Interviewer: How does a binder grip a surface where charged side chains, which are costly to strip of water, sit among greasy ones? That is the problem at this site on a bacterial nuclear transport factor 2 family protein.

The target is: MSNQHITRPDIDQLLAFLPKFEDPGFEPIERWAGGTQASGALTWPYPIYAPEVMAFFSLAGQLPWNDYSYNPAEAGAMLQDDVLIASASFDQIRVMLTGCVRGERFSDGYWGAVLREGRIQLILRRLAALRDTVP

The starting nanobody, numbered sequentially along its chain, is: EVQLVESGGGLVQAGGSLRLSCAASGFTVSEYKMYWYRQAPGKQRVVVASIFITGLAAYSNSVKGRFTISRDNAKNTVYLQMNSLKPEDTAVYYCARTQPRPTKDDKHWGQGTQVTVSS

A model of the two together, with the target as the first chain:
């Protein structure tokens, strides 16, 4: 119960990223590394993220935001529903954030995609709306 | 067959307004992040506004409060409403779309439309 409590400082820590993520020139993926090497060896390309992206998902993967009991299918469905995101509860936000954090393990570039689509920005704007409901 | 066609540029006095249009073909505008860039004479192309797939808008500091990006999905068109225009807004304005796999050099560009703001 107590480790699930979200405070205003917790919200403000994530909201600090919103100005950068809403900068129209911001690109989440700085480059793709890997691929065909000079030796002729082939490696799968992987994204090199901007430092702000790495820092954000590091924070979003920690208490109070992580939800070890989350349902991946539920998280995925919520992330595709703009209306649901805009009215999400703290518990739904934790489910969505946990789904995002873990999604990179299964799809290279996933963090970049949710930022380019504006899904993270919608979640952060919802958090801004909830900010004054907590101490 | 991706094509972007900008229109609506012209000559306007400072303090005036213009509305730019970007008609898209070969793709659905709501499925991609869309951008407006501008290039002033002798300068590099810089972003002024973008619209995310979710419909959220983002602006550079130089145009915040004066410019509004929007889209009409039925017409497959992106707009840039430019109010309170200044001589420093004089530039060729370009519409752009991301590629499916993001990189810094992966945008499709239109031909551009000239905006000239006289004092």
């Amino acid at each position: 119960m107590s480790n699930q409590h979200i405070t205003r400082p917790d919200i403000d820590q994530l909201l600090a990223f919103l100005p950068k993520f809403e900068d129209p020139g911001f690109e989440p993926i700085e480059r793709w590394a890997g691929g065909t090497q000079a030796s002729g060896a082939l490696t799968w390309p992987y994204p090199i993220y901007a430092p702000e992206v790495m820092a954000f998902f590091s924070l979003a993967g920690q208490l109070p935001w992580n939800d070890y009991s989350y349902n991946p299918a539920e998280a995925g469905a919520m992330l595709q529903d703009d209306v649901l995101i805009a009215s999400a509860s703290f518990d739904q936000i934790r489910v969505m954030l946990t789904g995002c954090v873990r999604g990179e393990r299964f799809s290279d570039g996933y963090w970049g995609a949710v930022l380019r689509e504006g899904r993270i920005q919608l979640i952060l704007r919802r958090l801004a709306a909830l900010r004054d409901t907590v101490p | 067959e991706v094509q972007l066609v900008e229109s609506g540029g012209g000559l306007v006095q400072a303090g005036g307004s213009l509305r730019l249009s970007c008609a898209a073909s070969g793709f659905t505008v709501s499925e991609y992040k869309m951008y407006w860039y501008r290039q002033a004479p002798g300068k590099q192309r810089v972003v002024v506004a973008s619209i995310f797939i979710t419909g959220l808008a983002a602006y550079s500091n130089s145009v915040k409060g004066r410019f509004t990006i929007s889209r009409d999905n039925a017409k497959n068109t992106v707009y840039l409403q430019m109010n309170s225009l200044k001589p420093e807004d004089t530039a060729v304005y370009y519409c752009a779309r991301t590629q499916p796999r993001p990189t810094k050099d992966d945008k499709h560009w239109g031909q551009g439309t000239q905006v000239t703001v006289s004092s």

Designer: All structures and outcomes here are computed, not measured, and real binding may differ. The binder's CDR2 loop lies against a helical patch around the target's Glu117, while its Val47, Ser50 and Ala58 gather around the target's Pro24. CDR3 reaches the target's Trp32 and forms salt bridges with Glu27 and Arg116. Each candidate is made from, and compared with, the incumbent, the best design so far.

Interviewer: Should I prioritize Q99W when choosing which binders to make?

Designer: No, predicted binding falls. Gln99 in CDR3 only grazes the target's Arg116, and with tryptophan the binder cannot be placed reliably. The loop may have trouble accommodating so large a ring.

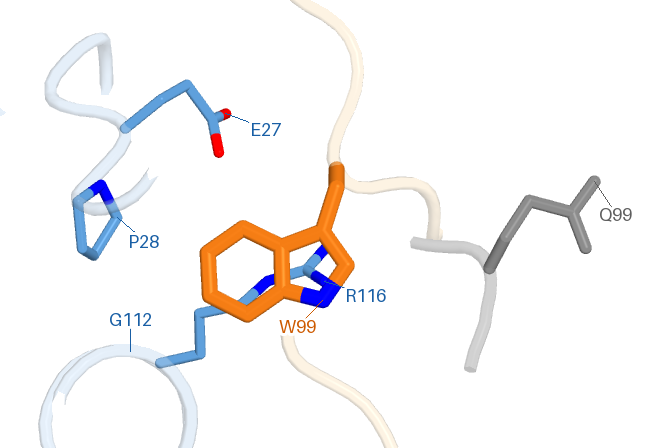
Q99W is overlaid on the incumbent's pose, with the old side chain gray, the new one orange, and target residues Glu27, Pro28, Gly112 and Arg116 blue. Here and below, any dashes link polar atoms that lie close in one sampled model; the text goes by what most predictions agree on, which may be fewer bonds.

Interviewer: True or false: I53H would boost affinity.

Designer: False; expected affinity goes down. Ile53 in CDR2 rests against the target's Glu117, and their backbones share a hydrogen bond. Histidine leaves the pose uncertain, perhaps because its ring fits poorly where the chains come so close.

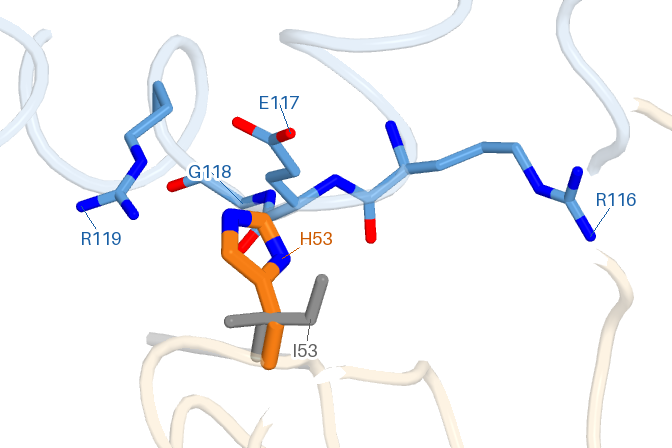
I53H is overlaid on the incumbent's pose beside target residues Arg116 through Arg119.

Interviewer: Does S50F help or hurt?

Designer: It hurts badly in the prediction. The binder's small Ser50 sits against Pro24 in a target loop, and phenylalanine yields no dependable pose. Aromatic rings often stack well on proline, but there is probably no room here.

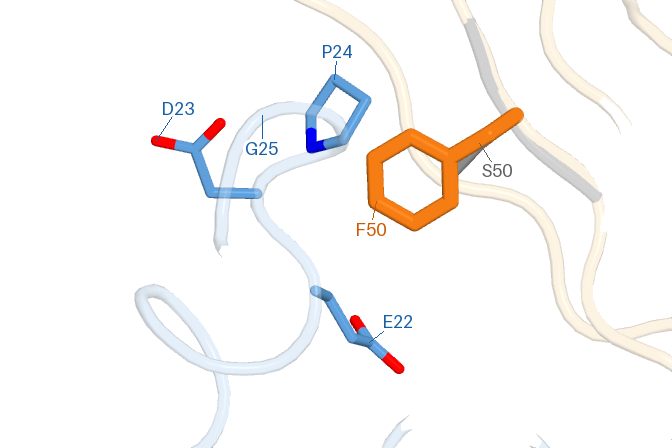
S50F is overlaid on the incumbent's pose beside target residues Glu22 through Gly25.

Interviewer: Does R101Q impair binding?

Designer: Yes, modelled binding is impaired. Arg101 in CDR3 lies against the target's Trp32, whereas the glutamine candidate has no clear placement. Arginine's flat, positive tip suits an aromatic face, and a shorter, neutral amide is plausibly a poor substitute.

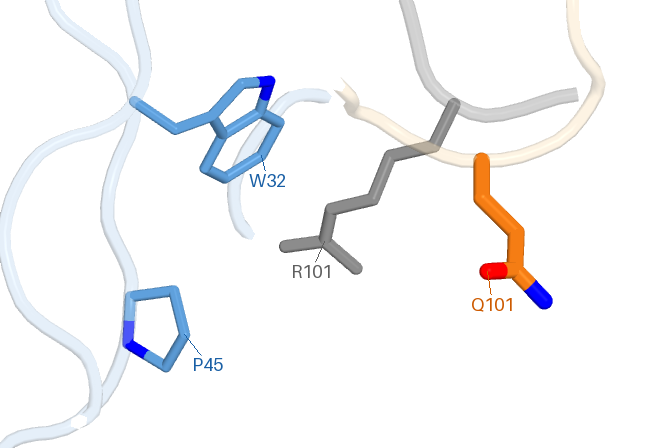
R101Q is shown with the target's Trp32 and Pro45.

Interviewer: Would L56I with A58V make the binder better?

Designer: Probably not; it looks far worse. In CDR2, Leu56 meets the target's Gln121, Leu122 and Arg125, and Ala58 meets Glu22 and Pro24. No trustworthy pose remains. Both replacements branch next to the backbone and may crowd these surfaces, though neither can be blamed individually.

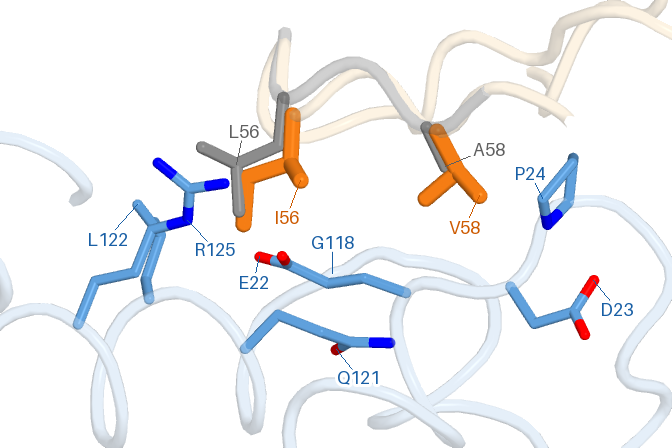
L56I and A58V are overlaid on the incumbent's pose near target residues including Glu22, Pro24, Gln121 and Arg125.

Interviewer: Is T54D one to prioritize?

Designer: No, computed binding falls steeply. Thr54 in CDR2 nestles among the target's Asp82, Gly118, Arg119 and Leu122 and bonds backbone to backbone with Glu117. Aspartate gives no convincing complex. I suspect that partly burying a negative charge near Asp82 costs more than Arg119 can repay.

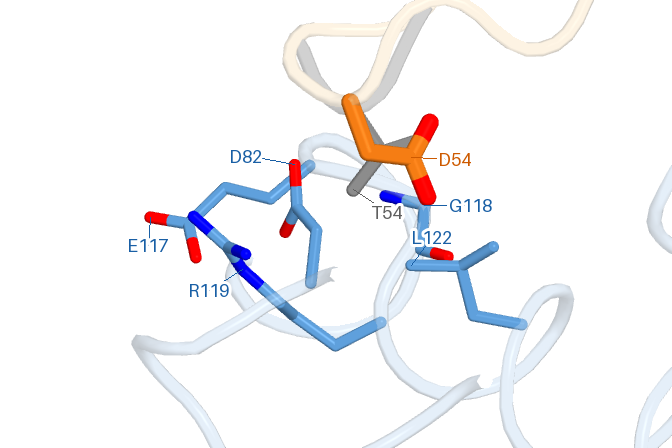
T54D is overlaid on the incumbent's pose near target residues including Asp82, Glu117 and Arg119.

Interviewer: True or false: I53Y with Y59M would raise affinity.

Designer: False; predicted affinity drops sharply. The binder's Ile53 contacts the target's Glu117, and its Tyr59 skims Glu22 and Pro24, but the candidate's placement is unresolved. Another ring at 53 may be the trouble, although the methionine could contribute.

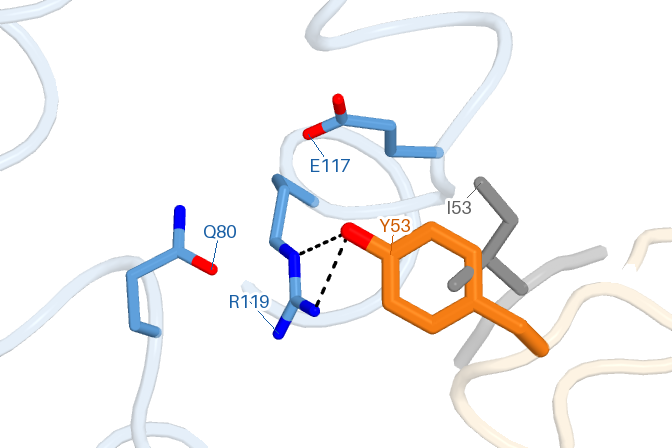
I53Y is shown with the target's Gln80, Glu117 and Arg119.

Interviewer: Does I53T with Y59V help or hurt?

Designer: It helps in the prediction, and this candidate becomes the incumbent. Thr53 still touches the target's Glu117, without the backbone bond, and Val59 brushes Pro24. Some CDR2 packing is lost, but the binder's Lys33 and Ser50 gain hydrogen bonds to the target backbone at Phe26 and Pro24, respectively. Smaller side chains may let the binder settle differently; the credit belongs to the pair.

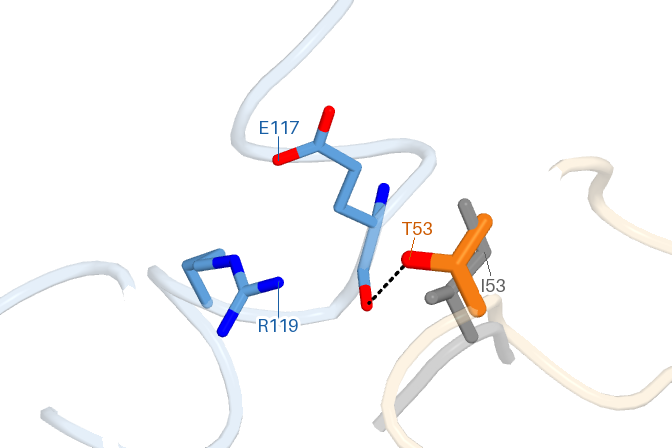
I53T is shown with the target's Glu117 and Arg119.

Interviewer: Does K104Y weaken binding?

Designer: Yes, binding is expected to weaken. Lys104 in CDR3 leans on the target's Glu27, while tyrosine finds no lasting partner. The new hydrogen bonds from Lys33 and Ser50 also disappear. A positive charge near that acidic loop may help keep the binder seated.

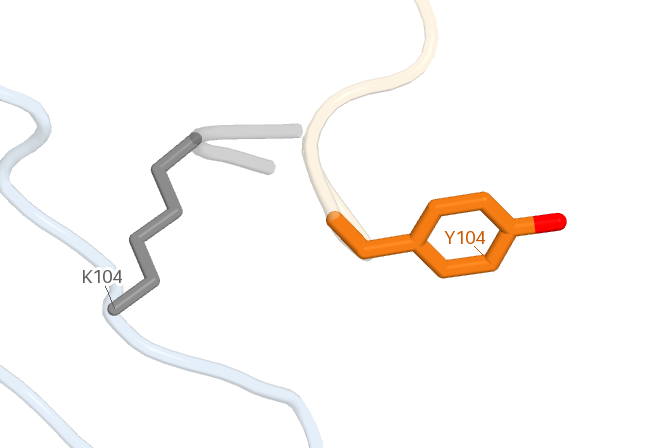
K104Y is shown with the old binder overlaid on the new pose and no target residue close enough to draw.

Interviewer: Would S50H be an improvement?

Designer: Probably not; it looks worse. Histidine still touches the target's Pro24, but bonds to the backbone of Glu22 instead. The binder's Leu56 regains Leu122 on the target, yet Lys33 loses its bond to Phe26 and Val47 loses Gly25. As with phenylalanine, bulk seems to disturb the fit against this loop.

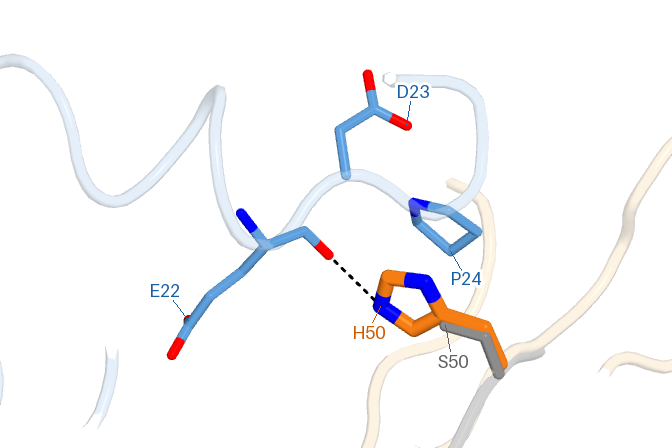
S50H is shown with the target's Glu22, Asp23 and Pro24.

Interviewer: Should I prioritize T98P?

Designer: Yes, predicted binding rises, and the change joins the incumbent. Thr98 in CDR3 hardly reaches the target's Arg116, and proline has no stable contact, but the binder's Phe52 now also meets the target's Leu115. Proline restricts backbone rotation, so it may favor a loop shape suited to binding.

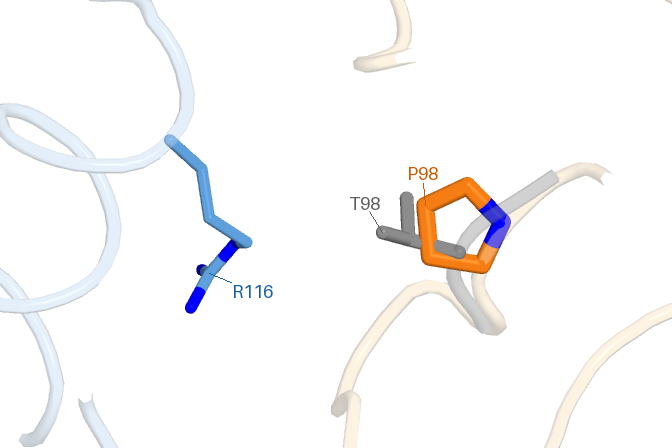
T98P is shown with the target's Arg116.

Interviewer: True or false: V59T with T103H would boost affinity.

Designer: False; modelled affinity goes down. Binder position 59 grazes the target's Pro24 either way. Thr103 in CDR3 lightly touches the target's Glu27 and Trp32, while histidine holds no contact, and the binder's Arg101 comes away from Trp32 and Pro45. That suggests a disturbed CDR3, though the changes are not separated.

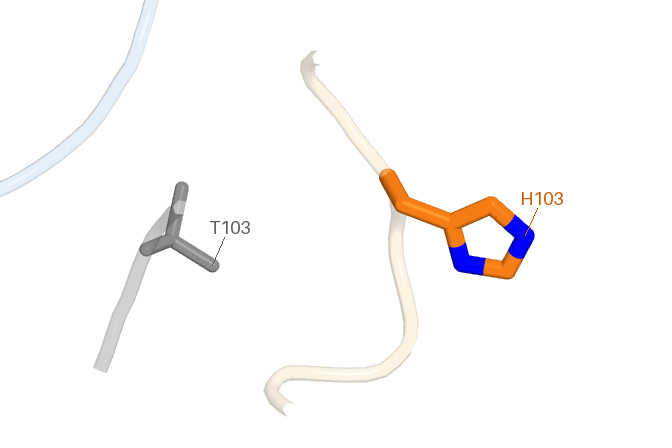
T103H is shown with the old binder overlaid on the new pose and no target residue within drawing range.

Interviewer: Does P102G help or hurt?

Designer: Neither; predicted binding is about level, so the incumbent keeps Pro102. That proline rests on the target's Arg116 and bonds through its backbone to Trp32. Glycine's backbone bonds to Arg116 instead. The binder's Thr53, Gln99 and Arg101 gain backbone bonds, while Arg101 loses the target's Pro45. The added bonds may just offset lost packing and rigidity.

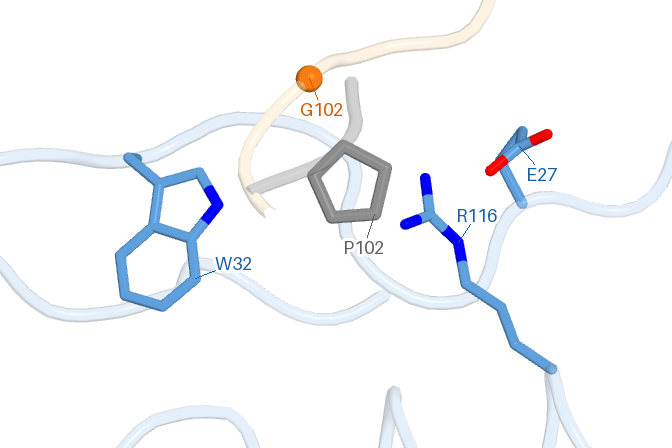
P102G is shown with the target's Glu27, Trp32 and Arg116.

Interviewer: Does R101A impair binding?

Designer: Yes, severely, according to the prediction. Alanine still touches the target's Trp32 but loses Pro45. The binder's Ser50 also loses its hydrogen bond, and Phe52 its contact with the target's Leu115. Taken with glutamine, this suggests that arginine's reach, its charge, or both matter here.

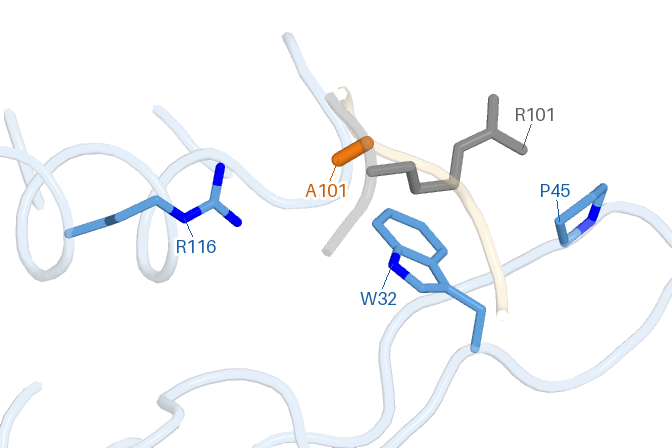
R101A is shown with the target's Trp32, Pro45 and Arg116.

Interviewer: Would K33E make the binder better?

Designer: Probably not; it looks much worse, with no reliable pose. Lys33 in CDR1 lies against the target's Arg116, which might seem to invite an acid. But lysine also donates a hydrogen bond to the target backbone at Phe26. Glutamate cannot replace that donor, and nearby target acids may repel it.

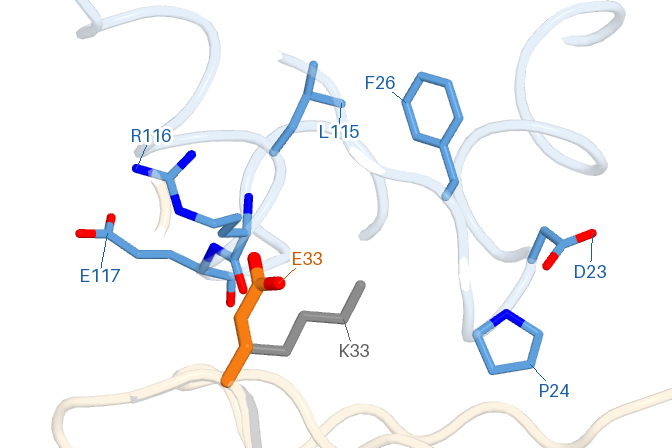
K33E is overlaid on the incumbent's pose near target residues including Asp23, Phe26, Arg116 and Glu117.

Interviewer: Does Q99G deserve priority?

Designer: Yes, computed binding rises, making this the incumbent. Neither glutamine nor glycine holds a contact here, but the binder's Thr103 now settles against the target's Glu30 and Arg31, while Leu56 lets go of the target's Arg125. Glycine may permit a CDR3 bend that larger residues resist, which would also fit the tryptophan result.

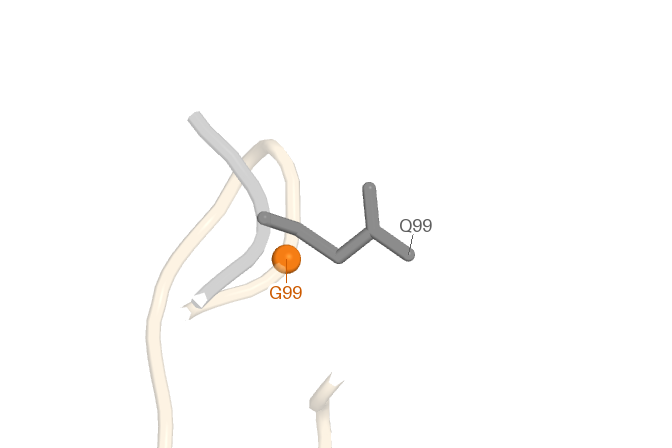
Q99G is shown with no target residue near enough to draw.

Interviewer: True or false: F52Y with T54I would increase affinity.

Designer: False; expected affinity plunges, and the binder has no convincing placement. Its Phe52 covers the target's Leu115 through Gly118 and Gln121, while Thr54 bonds to the Glu117 backbone through both backbone and side chain. Tyrosine adds a hydroxyl to a packed ring, and isoleucine removes a bonding hydroxyl. Either could be responsible.

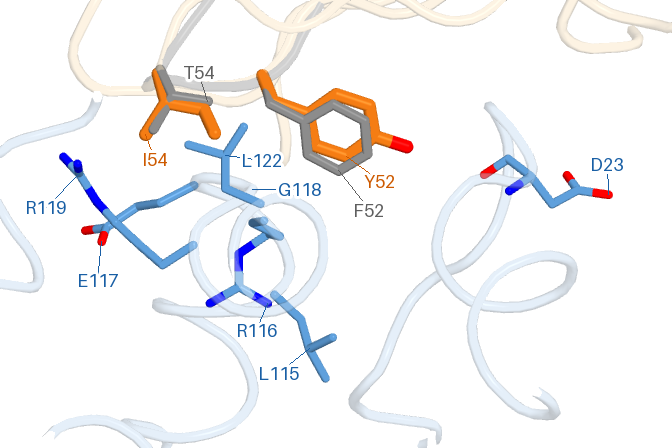
F52Y and T54I are overlaid on the incumbent's pose near target residues including Leu115, Glu117 and Leu122.

Interviewer: Does T103G with K104D help or hurt?

Designer: It hurts greatly in the prediction. Glycine gives up Thr103's packing against the target's Glu30 and Arg31 and merely brushes Glu27. Aspartate loses Lys104's contact with Glu27. Despite some gains in CDR2, the binder's Lys33, Phe52 and Arg101 also lose contacts. Charge repulsion and a looser loop may both contribute.

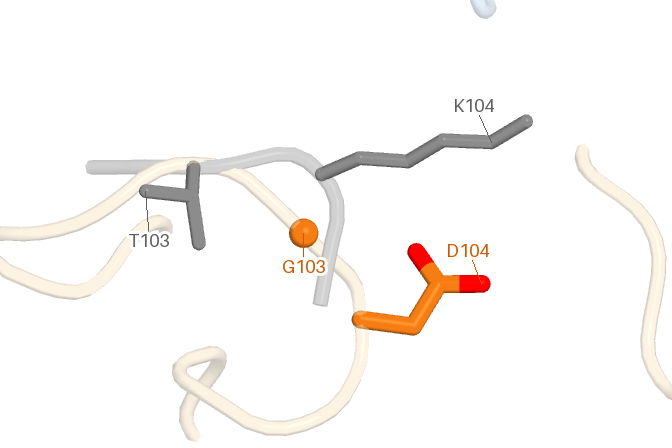
T103G and K104D are shown with the old binder overlaid on the new pose and no target residue close enough to draw.

Interviewer: Which design comes out best overall?

Designer: The one carrying I53T, Y59V, T98P and Q99G. It is predicted to bind far better than the start, with a confidently modelled interface.

Its sequence is: EVQLVESGGGLVQAGGSLRLSCAASGFTVSEYKMYWYRQAPGKQRVVVASIFTTGLAAVSNSVKGRFTISRDNAKNTVYLQMNSLKPEDTAVYYCARPGPRPTKDDKHWGQGTQVTVSS

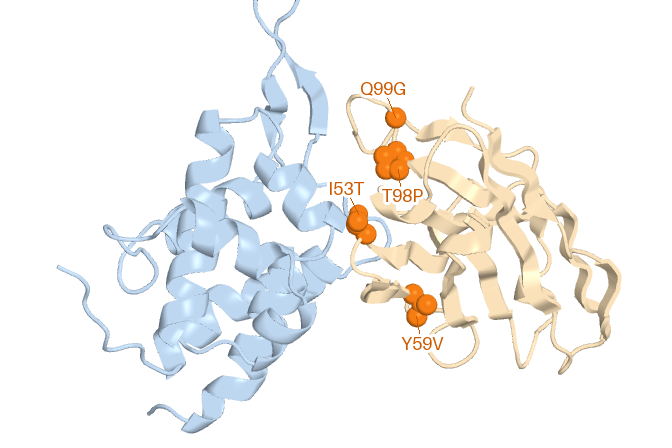
The whole final complex shows the target in pale blue and the binder in pale orange, with side chains that differ from the start as orange spheres.

Interviewer: So what does this target want from a binder?

Designer: Against the target's helical patch, the predictions favor an aromatic Phe52, a hydrogen-bonding Thr54 and a nonpolar Leu56. Around the target's Pro24, they favor small Ser50 and Ala58, with Lys33 donating hydrogen bonds to the loop's backbone. In CDR3, they favor long, positive side chains, with Arg101 on the target's Trp32 and Pro45 and Lys104 beside Glu27, while the binder's Thr103 lies against the target strand.

They also favor Thr53 paired with Val59, along with Pro98 and Gly99, which probably shape CDR3 without steadily touching the target. They disfavor rings at binder positions 50, 53, 99 and 104, acids at 33 and 54, and shortening Arg101. The cautions about changing 52, 56, 58 and 103 are less certain, because they rest on paired changes alone.